The target, a glutamine amidotransferase type-2 domain-containing protein from Thermotogae, had this sequence: MQKGMKQLCRIVALKADRDFCMEPYFDFFRTMSERGINSPHGDGYGYVLRNLFEETLYRSEQSVVDAPNNDCTVRSVLLHSRKATGDYRRNLMQVHPFAVSMHGKTYYFVHNGVISRLEAREGVTDSQVYFERIVSMMVGGKNEAFALQSVANDLALKHEYTSLNAIFTDLNRFWVLKLNSDNADTYHDFWYTEHDGILMVSSEEPKKYMSIKEKSRRLDNGELFVF

The starting binder was a nanobody, numbered here sequentially rather than by an antibody scheme: QVQLVESGGGLVQAGGSLRLACIASGRTDSILQMAWFRQAPGKEREFVAAISWVDDTTYYGESVKGRFTISRDNAKNTVYLQMNRLKPEDTAVYFCAAGNSFTNNVDPESTYRFWGQGTQVTVSS

Predicted structure:
Amino acid sequence: MQKGMKQLCRIVALKADRDFCMEPYFDFFRTMSERGINSPHGDGYGYVLRNLFEETLYRSEQSVVDAPNNDCTVRSVLLHSRKATGDYRRNLMQVHPFAVSMHGKTYYFVHNGVISRLEAREGVTDSQVYFERIVSMMVGGKNEAFALQSVANDLALKHEYTSLNAIFTDLNRFWVLKLNSDNADTYHDFWYTEHDGILMVSSEEPKKYMSIKEKSRRLDNGELFVF
Amino acid sequence: QVQLVESGGGLVQAGGSLRLACIASGRTDSILQMAWFRQAPGKEREFVAAISWVDDTTYYGESVKGRFTISRDNAKNTVYLQMNRLKPEDTAVYFCAAGNSFTNNVDPESTYRFWGQGTQVTVSS
């Protein structure tokens, strides 16, 4: 019996120690979402961005293909686009990034993949349950890296899944986990690139979509990476 | 922007002990693991020991297992290598290394992005 929900995602995360213009990276994100692997990812998108003084969280059920140009000056960004079917379509509460405020700090989360037989309450996706378990562990006193890795490993042990690839972040640090059930998976992926002082993690290699001379590193399956 | 400074090297008689320390500074909140490597003249760099910053799991090279102990002091951003029952074969420059990646494996060396300058350990017979 085929599952009634499938959610596929494209992700870009960016950080620098200086202000930079978001526009080329937003264009990369949009182009990858429209024309990349398993495209289009046009069933909603969201982002959070931060400059020195404020954070802006935005989510839309509209296609990222139709998104207005975004040329904001930023220091940190997390971008997510989705391709969804069934009951998950057109539900803003299911659009990443997910967010929680804890002890005066806000955390954001994106996930790419499917986790089978996870308790999917009405209106709550498998990705939201994954996020909730990380938050629960942190409320219990565990740090970000431990919480992300421990929850992901427990889910991988107890459930069938395609990918537990995730980014958990306070926009100062980005905890990135690549964990696919199939080592040969070429869709559920993370690439790390350092370009012009900007640190970037993306679902696909940036040079496929933008002029970048720097080499990208593909994260290994099972890798926890922080930037 | 992580700096590592080793200390505790020196000259010691075979059978003796030394304790190396490595102090991390800068953006240490991005460290997921730390390790010691060593290199004798004319030889390839060799993995010695590592400790995960995530869950404190420790790993040892076969040539030092049972004789060396890696530990950390989280409050001081410091990693230690206690070296017991030292042999002339342990003579090397010992390097502290730190990585912002962790795969539940120790080695490959490529996971260690930041390196200290090294401290000399000489074991005389």
């Amino acid at each position: 019996m085929q599952k009634g929900m499938k959610q596929l995602c494209r992700i870009v995360a960016l950080k620098a120690d200086r202000d930079f213009c978001m526009e080329p990276y937003f264009d990369f994100f949009r182009t990858m979402s429209e024309r990349g692997i398993n495209s289009p990812h046009g069933d909603g998108y969201g982002y959070v961005l931060r400059n020195l003084f404020e954070e802006t969280l935005y989510r839309s059920e509209q296609s990222v293909v139709d998104a207005p140009n975004n040329d904001c000056t930023v220091r940190s960004v997390l971008l997510h686009s989705r391709k969804a079917t069934g009951d998950y379509r057109r539900n803003l509460m299911q659009v990443h990034p997910f967010a929680v405020s804890m002890h005066g700090k806000t955390y954001y989360f994106v996930h790419n993949g499917v986790i089978s037989r996870l308790e999917a309450r009405e209106g709550v996706t498998d990705s939201q349950v994954y996020f909730e378990r990380i938050v629960s562990m942190m409320v219990g006193g565990k740090n970000e890296a431990f919480a992300l890795q421990s929850v992901a490993n427990d889910l991988a042990l107890k459930h069938e899944y395609t990918s537990l690839n995730a980014i958990f972040t306070d926009l100062n640090r980005f905890w990135v986990l690549k964990l696919n059930s199939d080592n040969a998976d070429t869709y559920h992926d993370f690439w790390y690139t350092e370009h012009d002082g900007i640190l970037m993690v993306s679902s696909e290699e940036p040079k496929k979509y933008m002029s970048i001379k720097e080499k990208s590193r593909r994260l290994d399956n099972g890798e926890l990476f922080v930037f | 922007q992580v700096q590592l400074v080793e200390s505790g090297g020196g000259l010691v008689q075979a059978g003796g002990s030394l304790r190396l320390a490595c102090i991390a500074s800068g953006r240490t909140d991005s460290i997921l693991q730390m390790a010691w490597f060593r290199q004798a003249p004319g030889k390839e760099r060799e993995f010695v020991a590592a400790i995960s910053w995530v869950d404190d799991t420790t790993y040892y090279g076969e040539s030092v297992k049972g004789r060396f102990t890696i530990s950390r002091d989280n409050a001081k951003n410091t990693v230690y290598l206690q070296m017991n029952r030292l042999k002339p074969e342990d003579t090397a420059v010992y390097f502290c290394a730190a990585g912002n990646s962790f795969t539940n494996n120790v080695d490959p060396e490529s996971t260690y992005r930041f390196w200290g300058q090294g401290t000399q350990v000489t074991v005389s017979s």

The site on the target combined strand residues (Arg173, Glu194 and Gly222 to Val226), a helical surface running from Ala145 to Asn153, and loop residues including Asp17, Arg217 and Asp220. All structures and binding effects described here were computed, not measured. Each round made replacements in the best binder so far, called the baseline.

Round 1 made Arg27Asn and Asp29Tyr in CDR1. Arg27 had formed a salt bridge with target Asp17, close to the like-charged Lys15, and Asp29 had formed one with target Arg173. The resulting interface was predicted to be less stable. Asn27 found no lasting partner, while Tyr29 lay against Arg173 without pairing with its charge. Lost charge pairing was the likely cost.

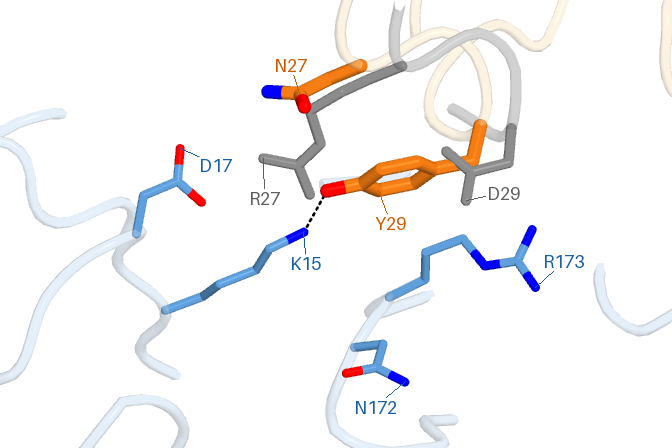
Arg27Asn and Asp29Tyr near target Lys15, Asp17 and Arg173, with old side chains gray, new ones orange and target residues blue. Throughout, dashed lines are the polar contacts of just the one model drawn; some don't hold up in repeat predictions, and the text doesn't count them.

Round 2 combined Leu32Phe in CDR1 with Asp55Val in CDR2. Leu32 had rested on target Leu224, Phe225 and Val226, and Asp55 on target Phe146. Modeling suggested that the binder lost affinity. It could not be placed reliably on the target, so its new contacts were unknown, although a rigid ring may have fitted poorly where leucine sat.

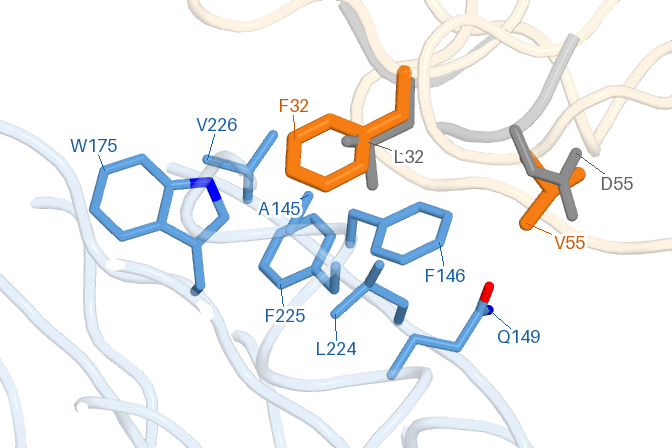
Leu32Phe and Asp55Val, overlaid on the baseline pose, near target Phe146 and Leu224 to Val226.

Round 3 paired Leu32Tyr with Asn100Ser in CDR3. Like Leu32, Asn100 had touched target Phe225 and Val226, and it also made hydrogen bonds to the Val226 backbone. Carrying these replacements, the nanobody was predicted to bind far more weakly than the baseline. No dependable pose emerged, perhaps because both changes disturbed the same stretch of target strand.

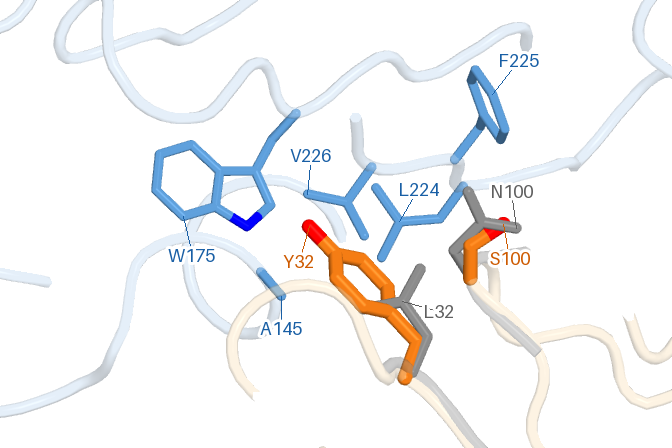
Leu32Tyr and Asn100Ser, overlaid on the baseline pose, beside target Leu224 to Val226.

Round 4 put smaller side chains at the same two strand contacts, with Leu32Thr and Asn100Ala. In the modeled complex, this was a strongly affinity-reducing change. Placement was again uncertain. The shorter residues plausibly left the target's hydrophobic surface poorly covered.

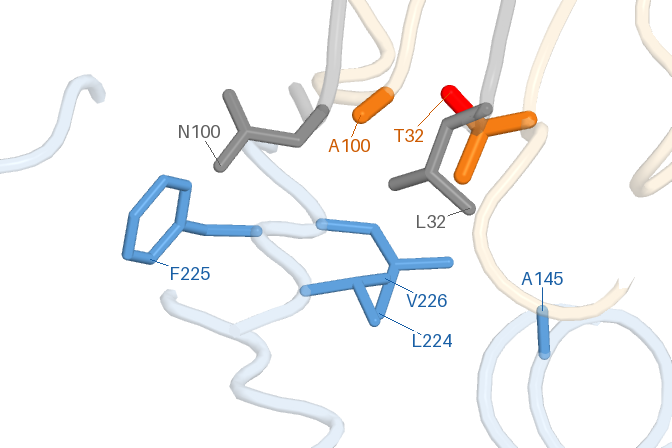
Leu32Thr and Asn100Ala beside target Ala145 and Leu224 to Val226.

Round 5 introduced Asp29Leu and Phe102Tyr. Asp29 had paired with target Arg173, while Phe102 in CDR3 had touched target Gln149 and shared a backbone hydrogen bond with Leu224. The variant was predicted to be a much weaker binder than the baseline. Its pose was unresolved. Leucine could not supply the salt bridge, but the added tyrosine hydroxyl might also have contributed.

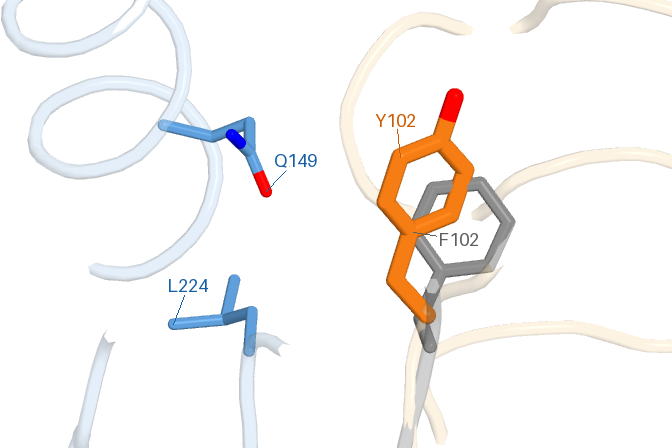
Phe102Tyr near target Gln149 and Leu224.

Round 6 made Leu32Ser and Phe102Ile, altering two residues that had both met target Leu224. With these replacements, recognition of the target was expected to deteriorate sharply. No trustworthy arrangement was found. A small polar serine was probably a poor substitute for leucine on a hydrophobic patch.

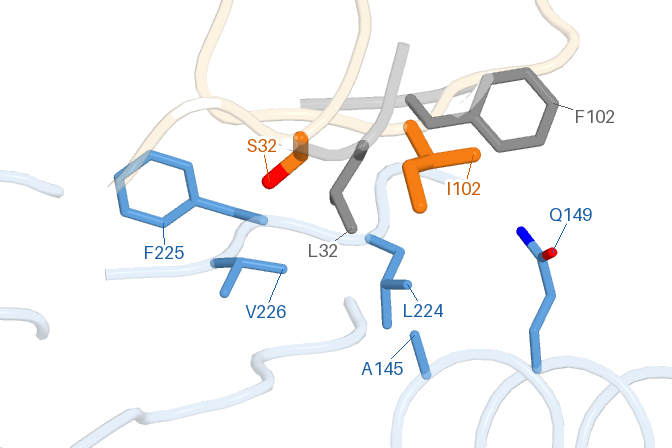
Leu32Ser and Phe102Ile near target Gln149 and Leu224 to Val226.

Round 7 joined Leu32Trp to Arg113Asn. Leu32 had covered the target strand, and Arg113 in CDR3 had made a salt bridge with target Glu194 and a hydrogen bond to Tyr192. The modeled interface was far less stable. Its geometry remained uncertain; either crowding by tryptophan or loss of the charge pair could have been responsible.

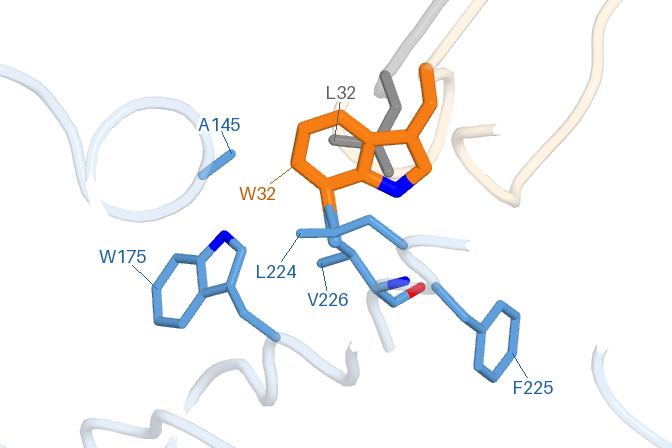
Leu32Trp near target Trp175 and Leu224 to Val226.

Round 8 made Leu32Arg and Asp55Gly, at the contacts with the target strand and target Phe146, respectively. Modeling suggested a large loss of affinity. The binder had no well-defined position. A charge on the hydrophobic patch was probably costly, and glycine offered Phe146 no side chain. After these rounds the starting design was still the baseline.

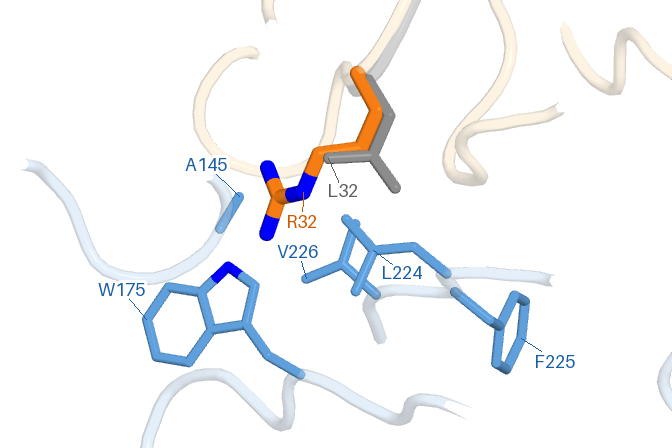
Leu32Arg, overlaid on the baseline pose, near target Trp175 and Leu224 to Val226.

Round 9 introduced Arg27Lys and Ser30Met in CDR1. Arg27 had paired with target Asp17, whereas Ser30 had only grazed target Val226. Carrying both, the nanobody was predicted to bind more strongly than the baseline. Met30 lay against target Arg173, and binder Val54 gained contact with target Gln149. Lys27 lost the salt bridge and sat near the like-charged Arg173, so the benefit plausibly came from methionine's long nonpolar side chain, though it was not tested alone. Both replacements were carried forward.

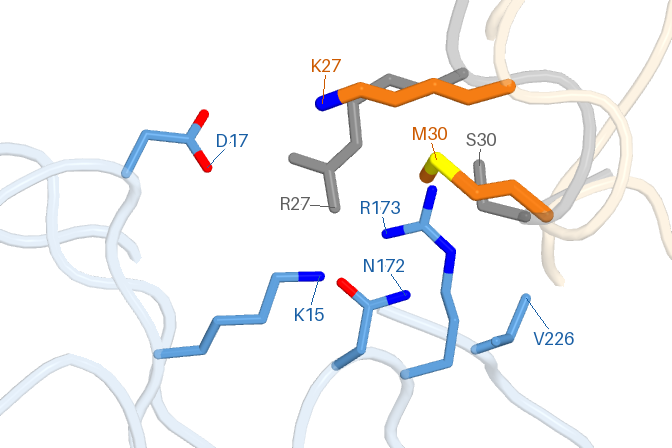
Arg27Lys and Ser30Met near target Lys15, Asp17, Arg173 and Val226.

Round 10 made Asn100His and Phe102Thr. In the new baseline, Asn100 had touched target Phe225 and hydrogen-bonded to Val226, while Phe102 had kept only its backbone bond to target Leu224. For the modeled complex, the change was affinity-enhancing. Both backbone-to-backbone bonds survived, His100 lay against Phe225 and Val226, and binder Met30 also reached Val226. Histidine may have covered the strand better than smaller residues could, while the phenylalanine ring was apparently dispensable. This variant became the baseline.

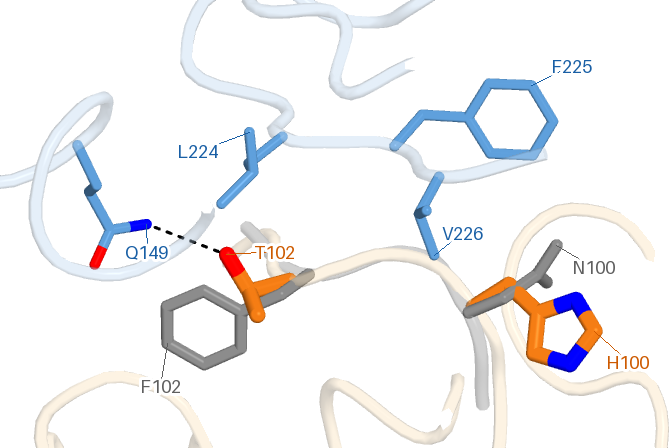
Asn100His and Phe102Thr near target Gln149 and Leu224 to Val226.

Round 11 combined Asp29Thr with Thr103Ser in CDR3. Asp29 had held its salt bridge to target Arg173, and Thr103 had rested against target Glu223. The variant was computed to be a weaker binder than the baseline. Thr29 made a hydrogen bond to Arg173, and Ser103 merely brushed target Asp220. A neutral hydroxyl probably could not match the charge pair, and serine gave up the contact with Glu223. Neither replacement was kept.

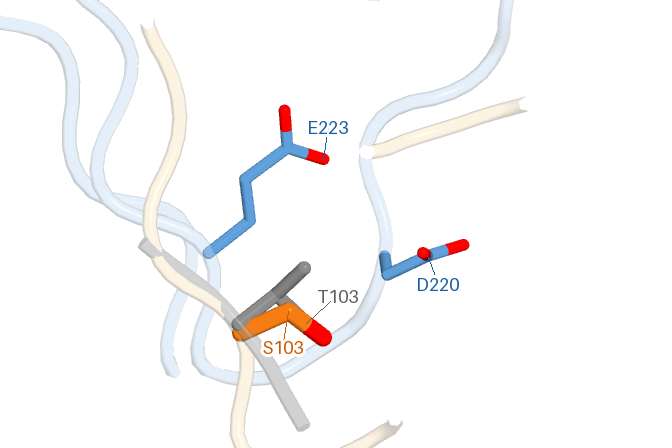
Thr103Ser near target Asp220 and Glu223.

Round 12 introduced Asp55Phe, Thr103Lys and Ser110Trp. Asp55 had touched target Phe146, Thr103 had touched Glu223, and Ser110 in CDR3 had scarcely reached Arg217. With these replacements, recognition of the target was expected to improve. Phe55 spread across target Phe146, Gln149 and Ser150. Lys103 lay along Asp220 and Glu223, forming a salt bridge with Asp220, and Trp110 settled against Arg217.

Elsewhere, binder His100 and Asn104 gained hydrogen bonds to the target's Val226 backbone and Gln149, respectively, while binder Val54 and Ser101 lost their packing against Phe146 and Glu223. Broad rings on the helix and the arginine, with a positive charge beside two acidic residues, plausibly explained the gain, although their shares could not be separated. All three entered the baseline.

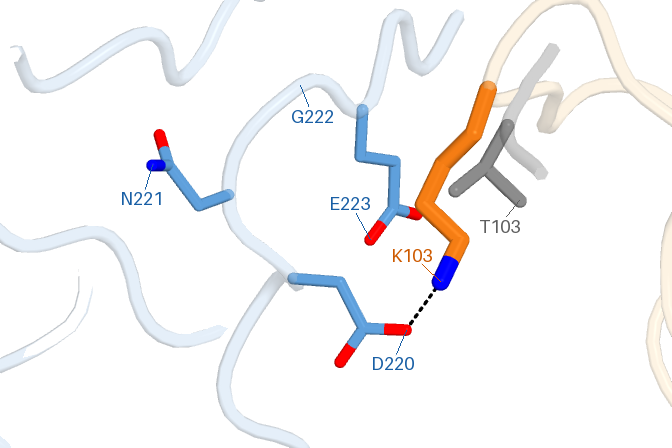
Thr103Lys beside target Asp220 to Glu223.

Round 13 made Phe55Asp, Asn104Lys and Trp110Glu. Phe55 had covered the target helix, Asn104 had hydrogen-bonded to target Gln149, and Trp110 had leaned on target Arg217. The resulting interface was predicted to be less stable. Asp55 made a hydrogen bond to Gln149, but neither Lys104 nor Glu110 held a persistent contact. Binder Val54 regained target Phe146, and binder Lys103 came near the like-charged Arg217. The lost aromatic surface probably mattered, and glutamate did not pair with Arg217 despite its opposite charge. The baseline was retained.

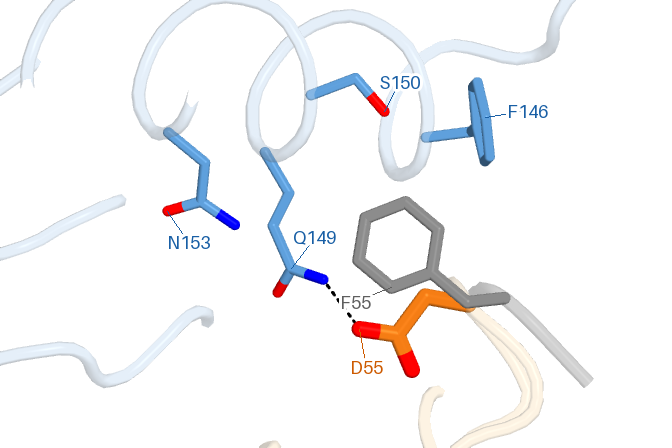
Phe55Asp near target Phe146, Gln149, Ser150 and Asn153.

Round 14 paired Leu32Phe with Trp110Phe, at the contacts with target Leu224 to Val226 and target Arg217, respectively. Modeling suggested that the binder lost much of its affinity. No reliable pose was obtained. As in round 2, phenylalanine may have fitted poorly at position 32, though the smaller ring at 110 could have shared the blame. The baseline stood.

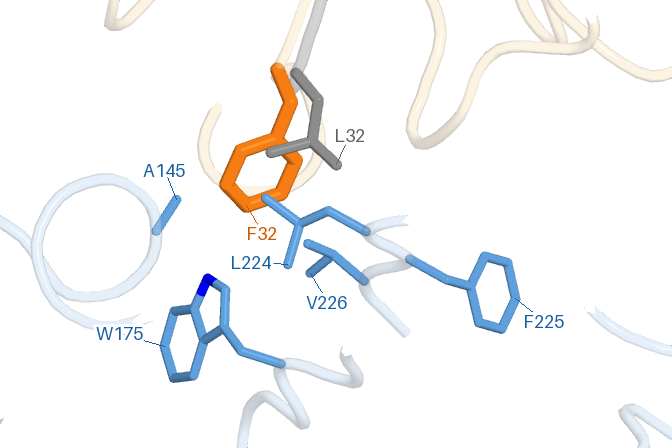
Leu32Phe, overlaid on the baseline pose, near target Trp175 and Leu224 to Val226.

Round 15 made Lys103Thr and Trp110Glu. Lys103 had lain along target Glu223 and paired with Asp220, while Trp110 had covered target Arg217. Carrying these replacements, the nanobody was predicted to bind far more weakly than the baseline. Its pose shifted, Thr103 made only a hydrogen bond to Asp220, Glu110 again lacked a stable partner, and binder Asn104 lost its bond to target Gln149. Removing both the salt bridge and the ring probably loosened the hold of CDR3.

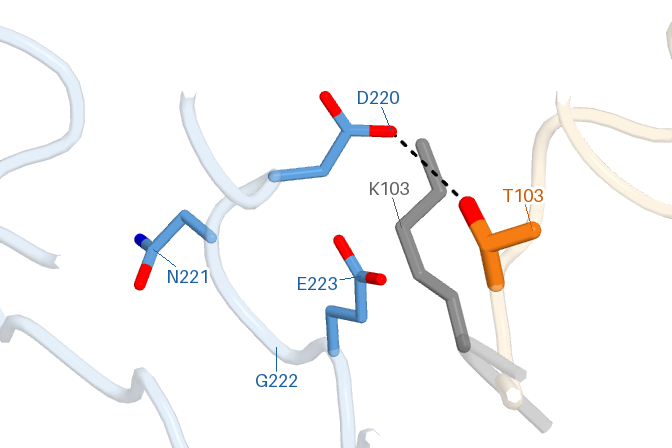
Lys103Thr beside target Asp220 to Glu223.

The best design was therefore that of round 12, carrying Arg27Lys, Ser30Met, Asp55Phe, Asn100His, Phe102Thr, Thr103Lys and Ser110Trp. Its interface was modeled with confidence, and it was predicted to bind far better than the starting nanobody.

Its sequence was: QVQLVESGGGLVQAGGSLRLACIASGKTDMILQMAWFRQAPGKEREFVAAISWVFDTTYYGESVKGRFTISRDNAKNTVYLQMNRLKPEDTAVYFCAAGHSTKNNVDPEWTYRFWGQGTQVTVSS

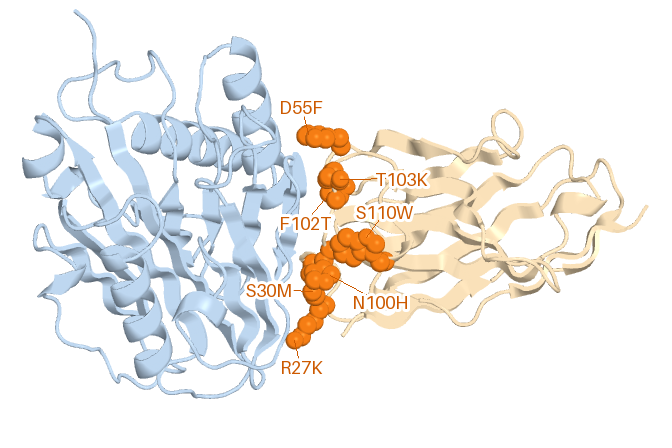
The final complex, with the target pale blue, the binder pale orange and side chains that differ from the start shown as orange spheres.

The predictions favored a binder anchored on the target strand from Leu224 to Val226, with leucine at position 32 and backbone hydrogen bonds from positions 100 and 102, best served here by histidine and threonine together. Around this core, they favored large, mainly nonpolar side chains: Met30 against target Arg173, Phe55 on the helix at Phe146, and Trp110 against Arg217. They also favored opposite charges, pairing binder Asp29, Lys103 and Arg113 with target Arg173, Asp220 and Glu194, respectively, whereas the salt bridge from position 27 was expendable.

The changes to avoid were aromatic, small polar or charged substitutes for Leu32, neutral residues at 29, serine or alanine at 100, and glutamate at 110. Because every round changed more than one residue, these preferences remained inferences from combinations.